# Substitutions in a minibinder for a DUF1569 domain-containing protein

The target is a DUF1569 domain-containing protein from a Flavobacteriia bacterium, possibly one domain of a longer chain.

Target sequence: MTFIPWDLSQILQILEPLHEKCQPHWGSFSAQRMVEHLCGGLKMSMGKITFPMEVSEDKSMKMKAFLRNDQPFAHNIPVGFVRPQVPVAHEELALAIDEFIHEFLAFNEYYEANPTRQHTHPFFGSLNHEEWILLHRKHITHHFEQFGLLNV

Starting binder, 72 residues: MRLREFFNKEGKSLEEQIYYTANYLIWLEMMLEQLKKMSDDPNDEDIIEMIEEVKEEKKEALELYEELKKEQ

Predicted complex (target, then binder):
């Protein structure tokens, strides 16, 4: 599978049909919760948020092999699973998209200024700039597919 | 509990703890499903261990989420 390129204008073009009433093909995200979730991933890659789980180096190597392959994230949703409701931070979808644009640009500037910096993902371990891009491309592709934004 | 102590050291408010715990549960669920897909060999000890670690963390995160919601 080919993942969405790391290019803001292409990402925004694919995102254009998204509106607040769009329904996910799986899970329970609203359109706005999905966009805010992607923003959270970008913040984590810059060290703005952290989580407590840290995988061992041996397990991190195995998880990083997944980042480099052509396999998407799994779509399996447990039957009957009820997800916690996460409140939205913005008053409307357009503001969440504005934050996504800001965090995308901030990510590029951050690693331009700090090319050797690494930050920890709870499941993938310590990731560098290239590895974060691989993860973000899979992550964005997964959630855009979740909302029917891709022709698959 | 360990997750609560983690957020307290970061100075997160109750509202922030609820928000990040819920997001953590989303990541844990997604990764658990991904790990199950990666386990074609039922005897792959690394994958088995990772699945058990994620299950335990998800259980602790869910318990914390429910506790925090009661305080709200």
């Amino acid at each position: 599978m080919t993942f969405i390129p790391w290019d803001l204008s292409q990402i925004l073009q694919i995102l254009e049909p998204l509106h607040e009433k769009c329904q996910p093909h799986w899970g329970s995200f609203s359109a706005q919760r999905m966009v805010e979730h992607l923003c959270g991933g970008l913040k984590m890659s810059m060290g703005k948020i952290t989580f407590p789980m840290e995988v061992s180096e041996d397990k991190s190597m195995k998880m990083k092999a997944f980042l480099r392959n052509d396999q998407p994230f799994a779509h399996n949703i447990p039957v009957g699973f009820v997800r916690p409701q996460v409140p939205v931070a913005h008053e409307e979808l357009a503001l969440a998209i504005d934050e996504f644009i800001h965090e995308f640009l901030a990510f590029n500037e951050y690693y331009e200024a700090n090319p050797t910096r690494q930050h920890t993902h709870p499941f993938f371990g310590s990731l560098n700039h290239e590895e974060w891009i691989l993860l973000h491309r899979k992550h964005i592709t997964h959630h855009f597919e979740q909302f029917g934004l891709l022709n698959v | 509990m360990r997750l609560r102590e983690f957020f307290n050291k970061e100075g997160k408010s109750l509202e922030e703890q609820i928000y990040y715990t819920a997001n953590y549960l989303i990541w844990l669920e997604m990764m658990l499903e991904q790990l199950k897909k990666m386990s074609d060999d039922p005897n792959d000890e690394d994958i088995i261990e990772m699945i058990e670690e994620v299950k335990e963390e998800k259980k602790e995160a869910l318990e914390l989420y429910e506790e925090l919601k009661k305080e709200q």

The binder's second helix lies across a largely aromatic target surface that includes His37, Phe73, Phe123, Phe124 and His139. Its first helix meets the target loop from Thr50 to Pro52, and its third passes the target's Lys59, Lys62 and Met63.

All structures and binding outcomes here are computed predictions, not measurements. Each step modifies the incumbent, the best design so far, and is compared with it.

## Step 1: A22E

The model finds A22E about as likely to bind as the starting design, which remains the incumbent. In helix 2, glutamate rests against the target's Val86 as alanine did, but its charge finds no partner. Elsewhere, binder Phe6 loses its contacts with the target's Thr50 to Pro52 loop, without evident net cost.

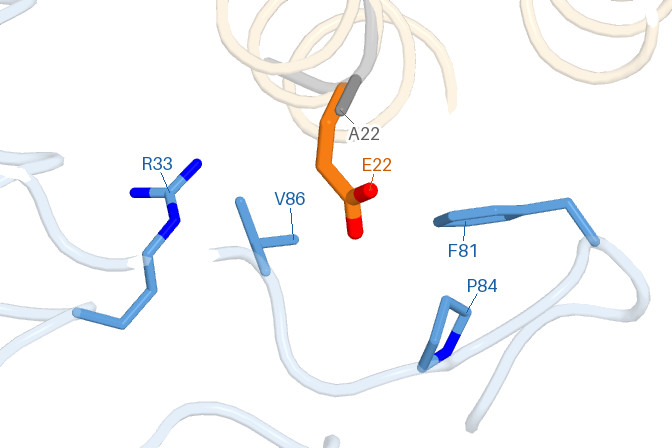
A22E beside target Arg33, Phe81, Pro84 and Val86, with the old side chain gray, the new one orange and target residues blue. Each close-up shows one of several predicted models, with close polar atoms joined by dashes; the text counts only contacts that most of the models share.

## Step 2: M50L

M50L leaves predicted binding essentially unchanged and is not kept. Leucine preserves this helix 3 position's contacts with target Lys59 and Met63 and adds Val55. Either hydrophobic side chain seems able to cover the patch.

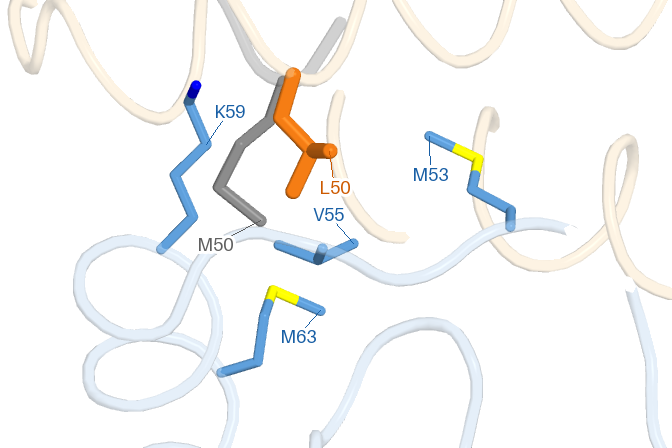
M50L with target Met53, Val55, Lys59 and Met63.

## Step 3: I26L, M31K and E53D

With I26L, M31K and E53D together, the design is less likely to bind, by the model, and the incumbent stands. In helix 2, Leu26 keeps target Phe29 and trades Val86 for His37. Binder Met31 lay against target Phe123 and Phe124; lysine loses Phe124 and hydrogen-bonds to the Pro122 backbone. In helix 3, the shorter Asp53 drops glutamate's salt bridge to target Lys59.

Placing a charge beside aromatic rings could be costly, as could losing the ion pair, but this step cannot separate them.

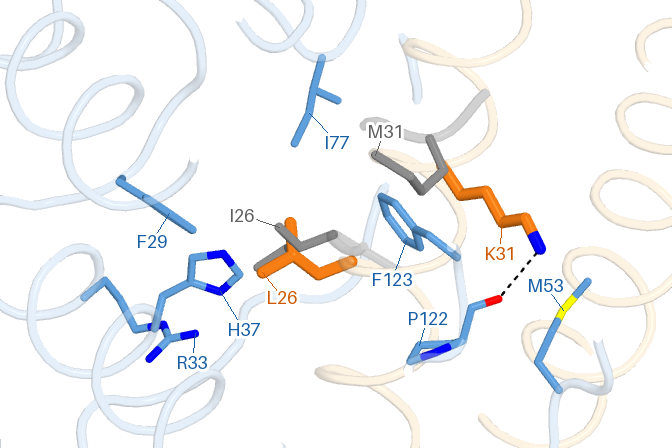
M31K and I26L among target Phe29, His37, Pro122 and Phe123.

## Step 4: I26L

On its own, I26L is neither more nor less likely to bind in the model, so isoleucine stays. Leucine again holds target Phe29 while exchanging Val86 for His37. Since that exchange is tolerated, the loss in step 3 probably involves M31K, E53D or the combination.

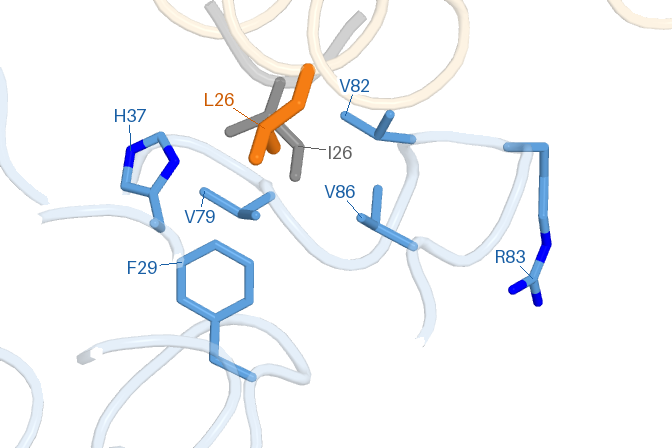
I26L with target Phe29, His37 and Val86.

## Step 5: K37I

K37I makes no appreciable difference to the prediction and is set aside. Lysine and isoleucine both lean on target Ala74 from helix 2. The contact appears to need only a stretch of hydrocarbon, which either supplies.

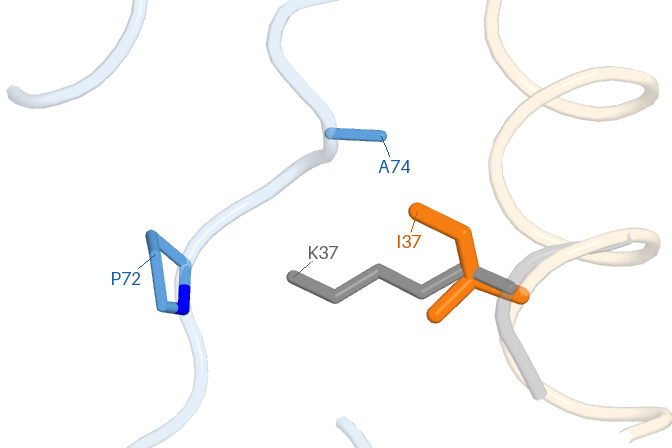
K37I next to target Pro72 and Ala74.

## Step 6: E10A, E53Y and Y65W

The modelled chance of binding holds level with E10A, E53Y and Y65W, and none is retained. In helix 1, Ala10 gives up glutamate's hydrogen bond to target Thr50. Binder Tyr53 replaces the Lys59 salt bridge with packing against target Met53 and a hydrogen bond to the Glu54 backbone. In helix 3, Trp65 touches target Pro84 and Gln85 but lacks tyrosine's bond to the Gln85 backbone.

Binder Asp46 now pairs with target Lys59, so the new contacts may offset the lost ones.

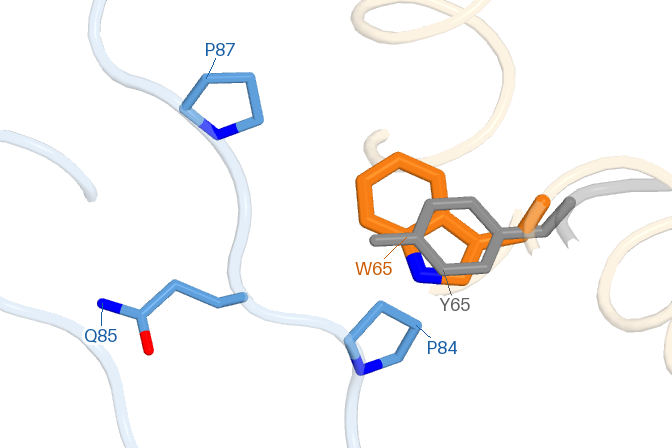
Y65W near target Pro84, Gln85 and Pro87.

## Step 7: A22V, L28Y and E53Q

A22V, L28Y and E53Q yield a design about as likely to bind as the incumbent, by the model, and are dropped. Binder position 22 moves from target Val86 to Phe81 and Pro87. In helix 2, Tyr28 keeps leucine's contact with target Phe123 and also reaches Phe51 and Met53. Binder Gln53 forgoes the salt bridge, touching target Met53 and Val55 and bonding to the Glu54 backbone.

Broader contact brings no net gain, and the bridge from position 53 again looks replaceable.

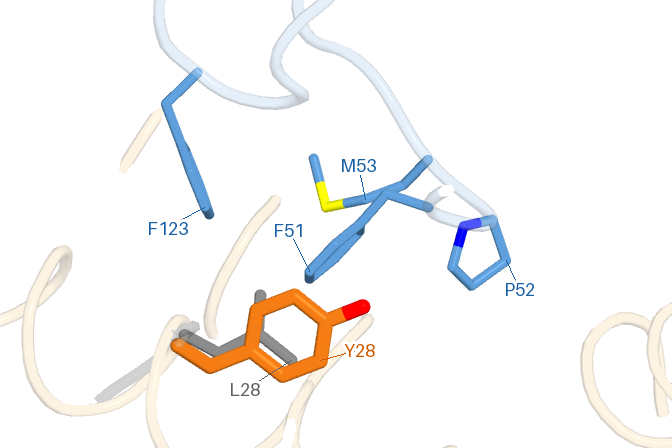
L28Y with target Phe51, Pro52, Met53 and Phe123.

## Step 8: E10G, Q34R and M50L

Combining E10G, Q34R and M50L makes the design far less likely to bind, by the model, and the incumbent is unchanged. Binder Gly10 loses the bond to target Thr50. In helix 2, Gln34 sat against target Phe66 and Phe73 and hydrogen-bonded to the Ala74 backbone; arginine keeps only Phe66. Binder Leu50 repeats its step 2 contacts.

M50L was neutral alone, and losing the Thr50 bond was tolerated in step 6. Suspicion therefore falls on a long cation displacing a well-fitted amide, or on glycine loosening helix 1, though neither is isolated.

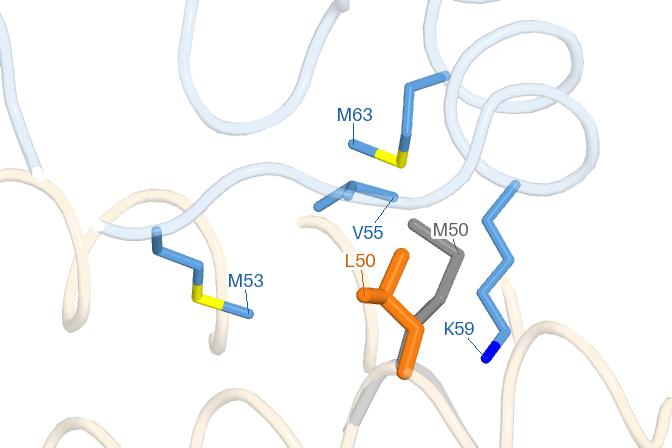
M50L alongside target Val55, Lys59 and Met63.

## Step 9: Y20F

Predicted binding is about the same with Y20F, which is not adopted. The helix 2 ring stays against target Ile49 and adds Phe51. Tyrosine's hydroxyl has no bond to the target in the incumbent, which may explain why its removal matters little.

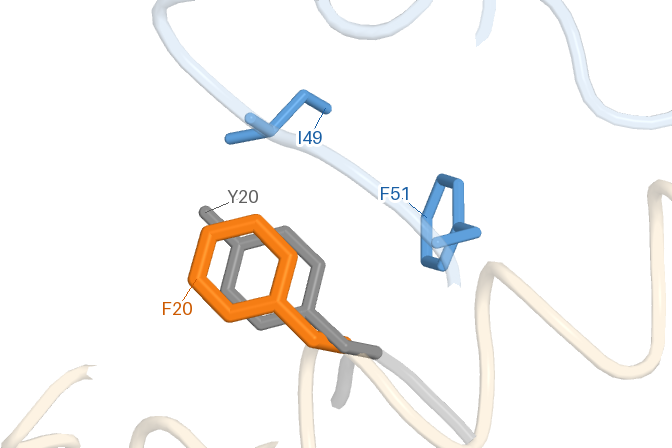
Y20F beside target Ile49 and Phe51.

## Step 10: E10Q

E10Q is more likely to bind, by the model, and becomes the incumbent. Glutamate made a hydrogen bond to target Thr50; glutamine bonds to both its side chain and its backbone. An amide can donate as well as accept hydrogen bonds, which plausibly suits this exposed loop.

Other contacts shift too: binder Phe7 meets target Ile49, and binder Tyr19 leaves Val86 for Pro87 and a hydrogen bond to Glu36.

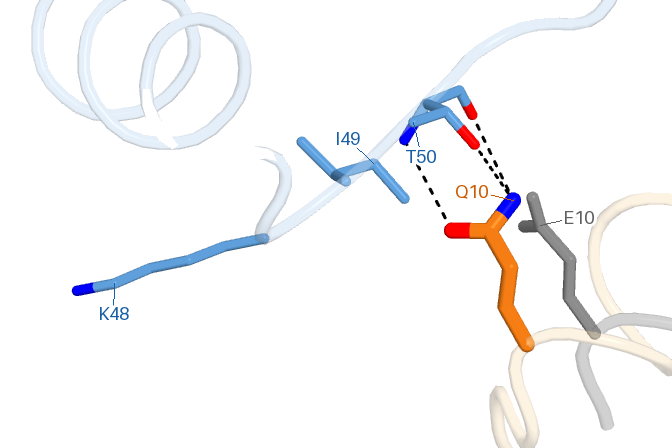
E10Q at target Lys48, Ile49 and Thr50.

## Step 11: Q10M, Y19K and M30R

The model rates the design with Q10M, Y19K and M30R far less likely to bind, so the E10Q design stays. Binder Met10 cannot reproduce glutamine's bonds and only grazes target Thr50. In helix 2, Lys19 surrenders tyrosine's bond to target Glu36 and nearly all its packing along Pro87, Val88 and Ala89. Binder Met30 sat loosely among target histidines and Phe73; arginine contacts Phe73 and bonds to His139.

Two anchors weaken while a charge enters an aromatic pocket, and any of these changes could contribute.

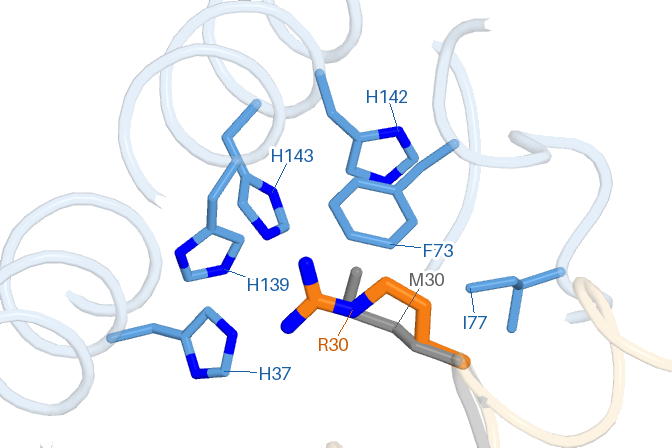
M30R among target His37, Phe73, His139, His142 and His143.

## Step 12: F6H, E33A and Y65F

F6H, E33A and Y65F together raise the predicted likelihood of binding, and all three pass into the new incumbent. In helix 1, His6 retains phenylalanine's packing along target Thr50, Phe51 and Pro52, and adds hydrogen bonds to the Thr50 side chain and the Thr50 and Phe51 backbone. In helix 2, Ala33 settles against target Asn76, which glutamate only brushed. Binder Phe65 loses tyrosine's Pro84 contact and Gln85 bond.

A ring that both packs and hydrogen-bonds is an appealing explanation, but the gain belongs to the trio.

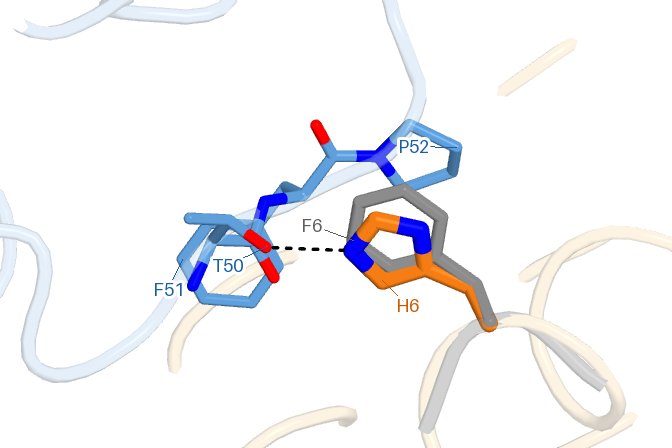
F6H against target Thr50, Phe51 and Pro52.

## Step 13: E66Q

With E66Q, binding is computed to be about as likely as before, and the incumbent holds. Neither side chain at this helix 3 position makes lasting contact with the target, so removing the charge probably has little to act on.

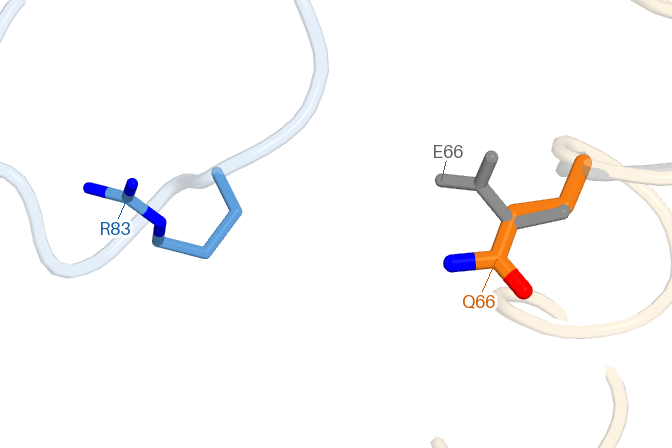
E66Q and target Arg83.

## Step 14: E53K, E57S and F65M

The prediction stays level for E53K, E57S and F65M, and they go no further. Binder Lys53 loses the bridge to target Lys59 and lies against Glu54. Binder Ser57 swaps packing against target Met53 for a hydrogen bond to Glu54. Binder Met65 loses even phenylalanine's faint touch on Gln85.

This face of helix 3 seems adaptable, accommodating even a charge reversal in this combination.

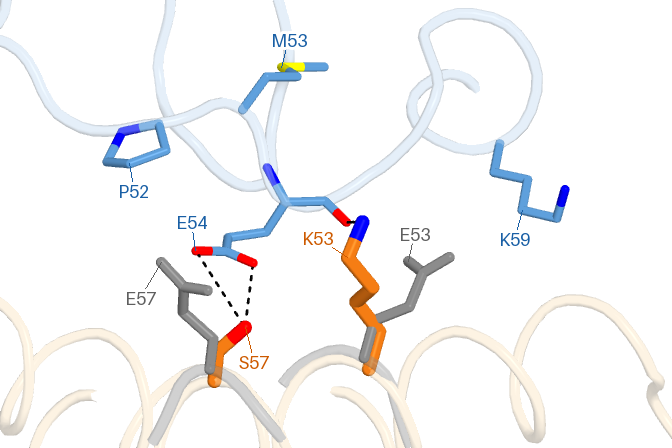
E53K and E57S near target Pro52, Met53, Glu54 and Lys59.

## Step 15: W27R

W27R is about as likely to bind as the incumbent, by the model, and tryptophan is retained. In the middle of helix 2, the indole contacts target His37, Met44, His121 and His139. Arginine keeps the first two and hydrogen-bonds to the His37 backbone. Its long chain and flat tip may partly substitute for the ring, though the contacts do not fully explain the tolerance.

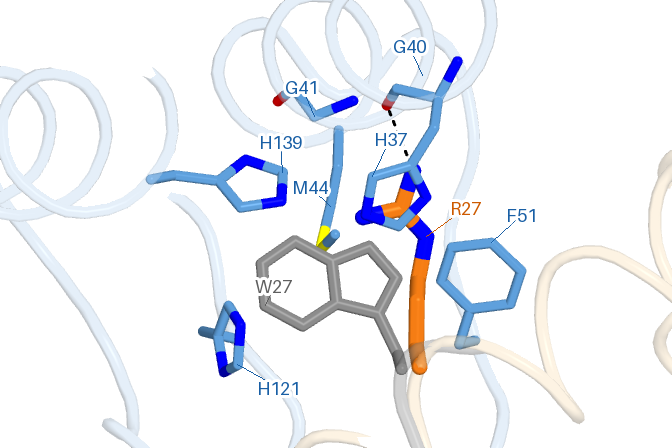
W27R surrounded by target His37, Met44, His121 and His139.

## Step 16: N23E

By the model, N23E is more likely to bind, and it takes over as the incumbent. Asparagine at this helix 2 position had only slight contact with target Arg33 and His37. Glutamate forms a salt bridge with Arg33, hydrogen-bonds to His37, and lies against His37 and Phe51.

The extra length and negative charge probably act together. Unlike the glutamate tried at binder position 22, this one has a positive partner.

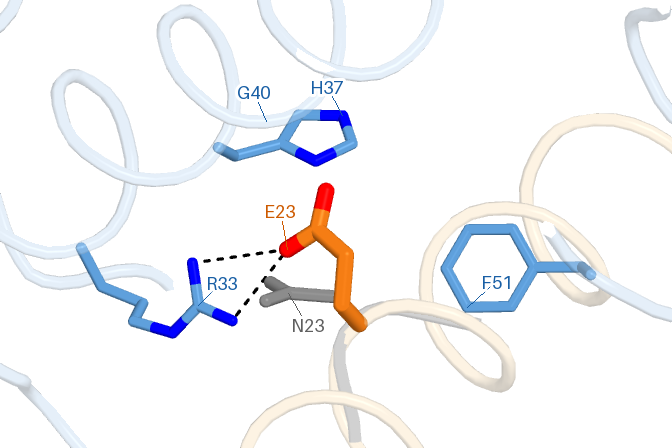
N23E with target Arg33, His37, Gly40 and Phe51.

## Step 17: L25I

L25I has no discernible effect on modelled binding and is left out. In the incumbent, this helix 2 leucine has no persistent target contact, and isoleucine gains none, so the altered branching appears to matter little.

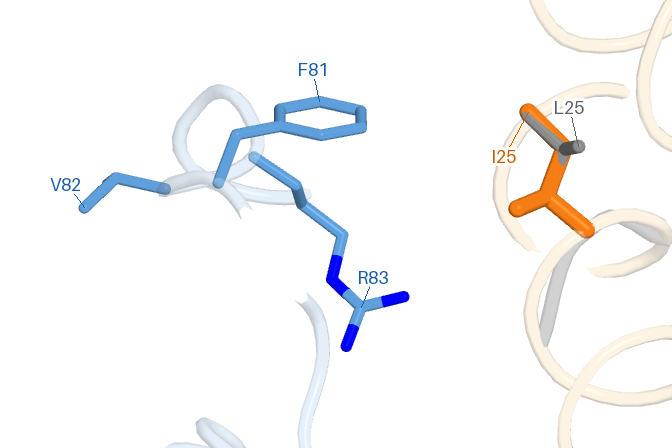
L25I near target Phe81, Val82 and Arg83.

## Step 18: F65Y

Restoring tyrosine with F65Y leaves the design about as likely to bind, according to the model, so phenylalanine remains. The binder trades packing against target Pro87 for a hydrogen bond to the Gln85 backbone. This even exchange suggests that the gain in step 12 owes more to F6H or E33A than to Y65F.

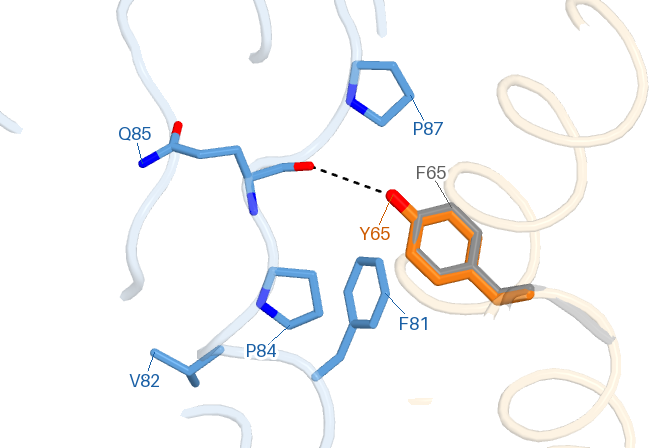
F65Y beside target Pro84, Gln85 and Pro87.

## The resulting design and what the target favors

The best design is the one from step 16, carrying F6H, E10Q, N23E, E33A and Y65F. It is far more likely to bind than the start, by the model, and its interface is predicted with confidence.

Final binder: MRLREHFNKQGKSLEEQIYYTAEYLIWLEMMLAQLKKMSDDPNDEDIIEMIEEVKEEKKEALELFEELKKEQ

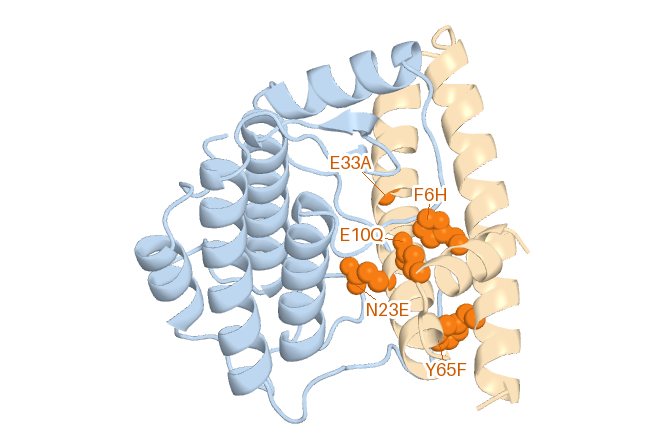
The whole final complex, with the target pale blue, the binder pale orange and side chains that differ from the start as orange spheres.

The predictions favor polar side chains matched to specific partners. Glutamine at binder position 10 and glutamate at 23 have the clearest support, each improving the design alone by a route that appears to involve target Thr50 or the Arg33 and His37 pair. Histidine at binder position 6 also engages the Thr50 loop, though it was tested only in combination.

Helix 2 carries much of the modelled interface. Binder Tyr19 bonds to target Glu36 and covers Pro87 to Ala89, Met30 and Met31 meet target histidines and phenylalanines, and Gln34 fits against target Phe66, Phe73 and Ala74. Binder position 27 accepts tryptophan or arginine, and 26 and 50 accept similar hydrophobic replacements. Binder Asp44, Asp46 and Glu49 pair with the target's lysines, while positions 53, 57 and 65 are permissive.

The predictions argue for caution with positive charges at binder positions 19, 30, 31 and 34, glycine or methionine at 10, and aspartate at 53, although each appears only within an unfavorable combination. Extra hydrophobic contact alone brings no predicted gain in these steps.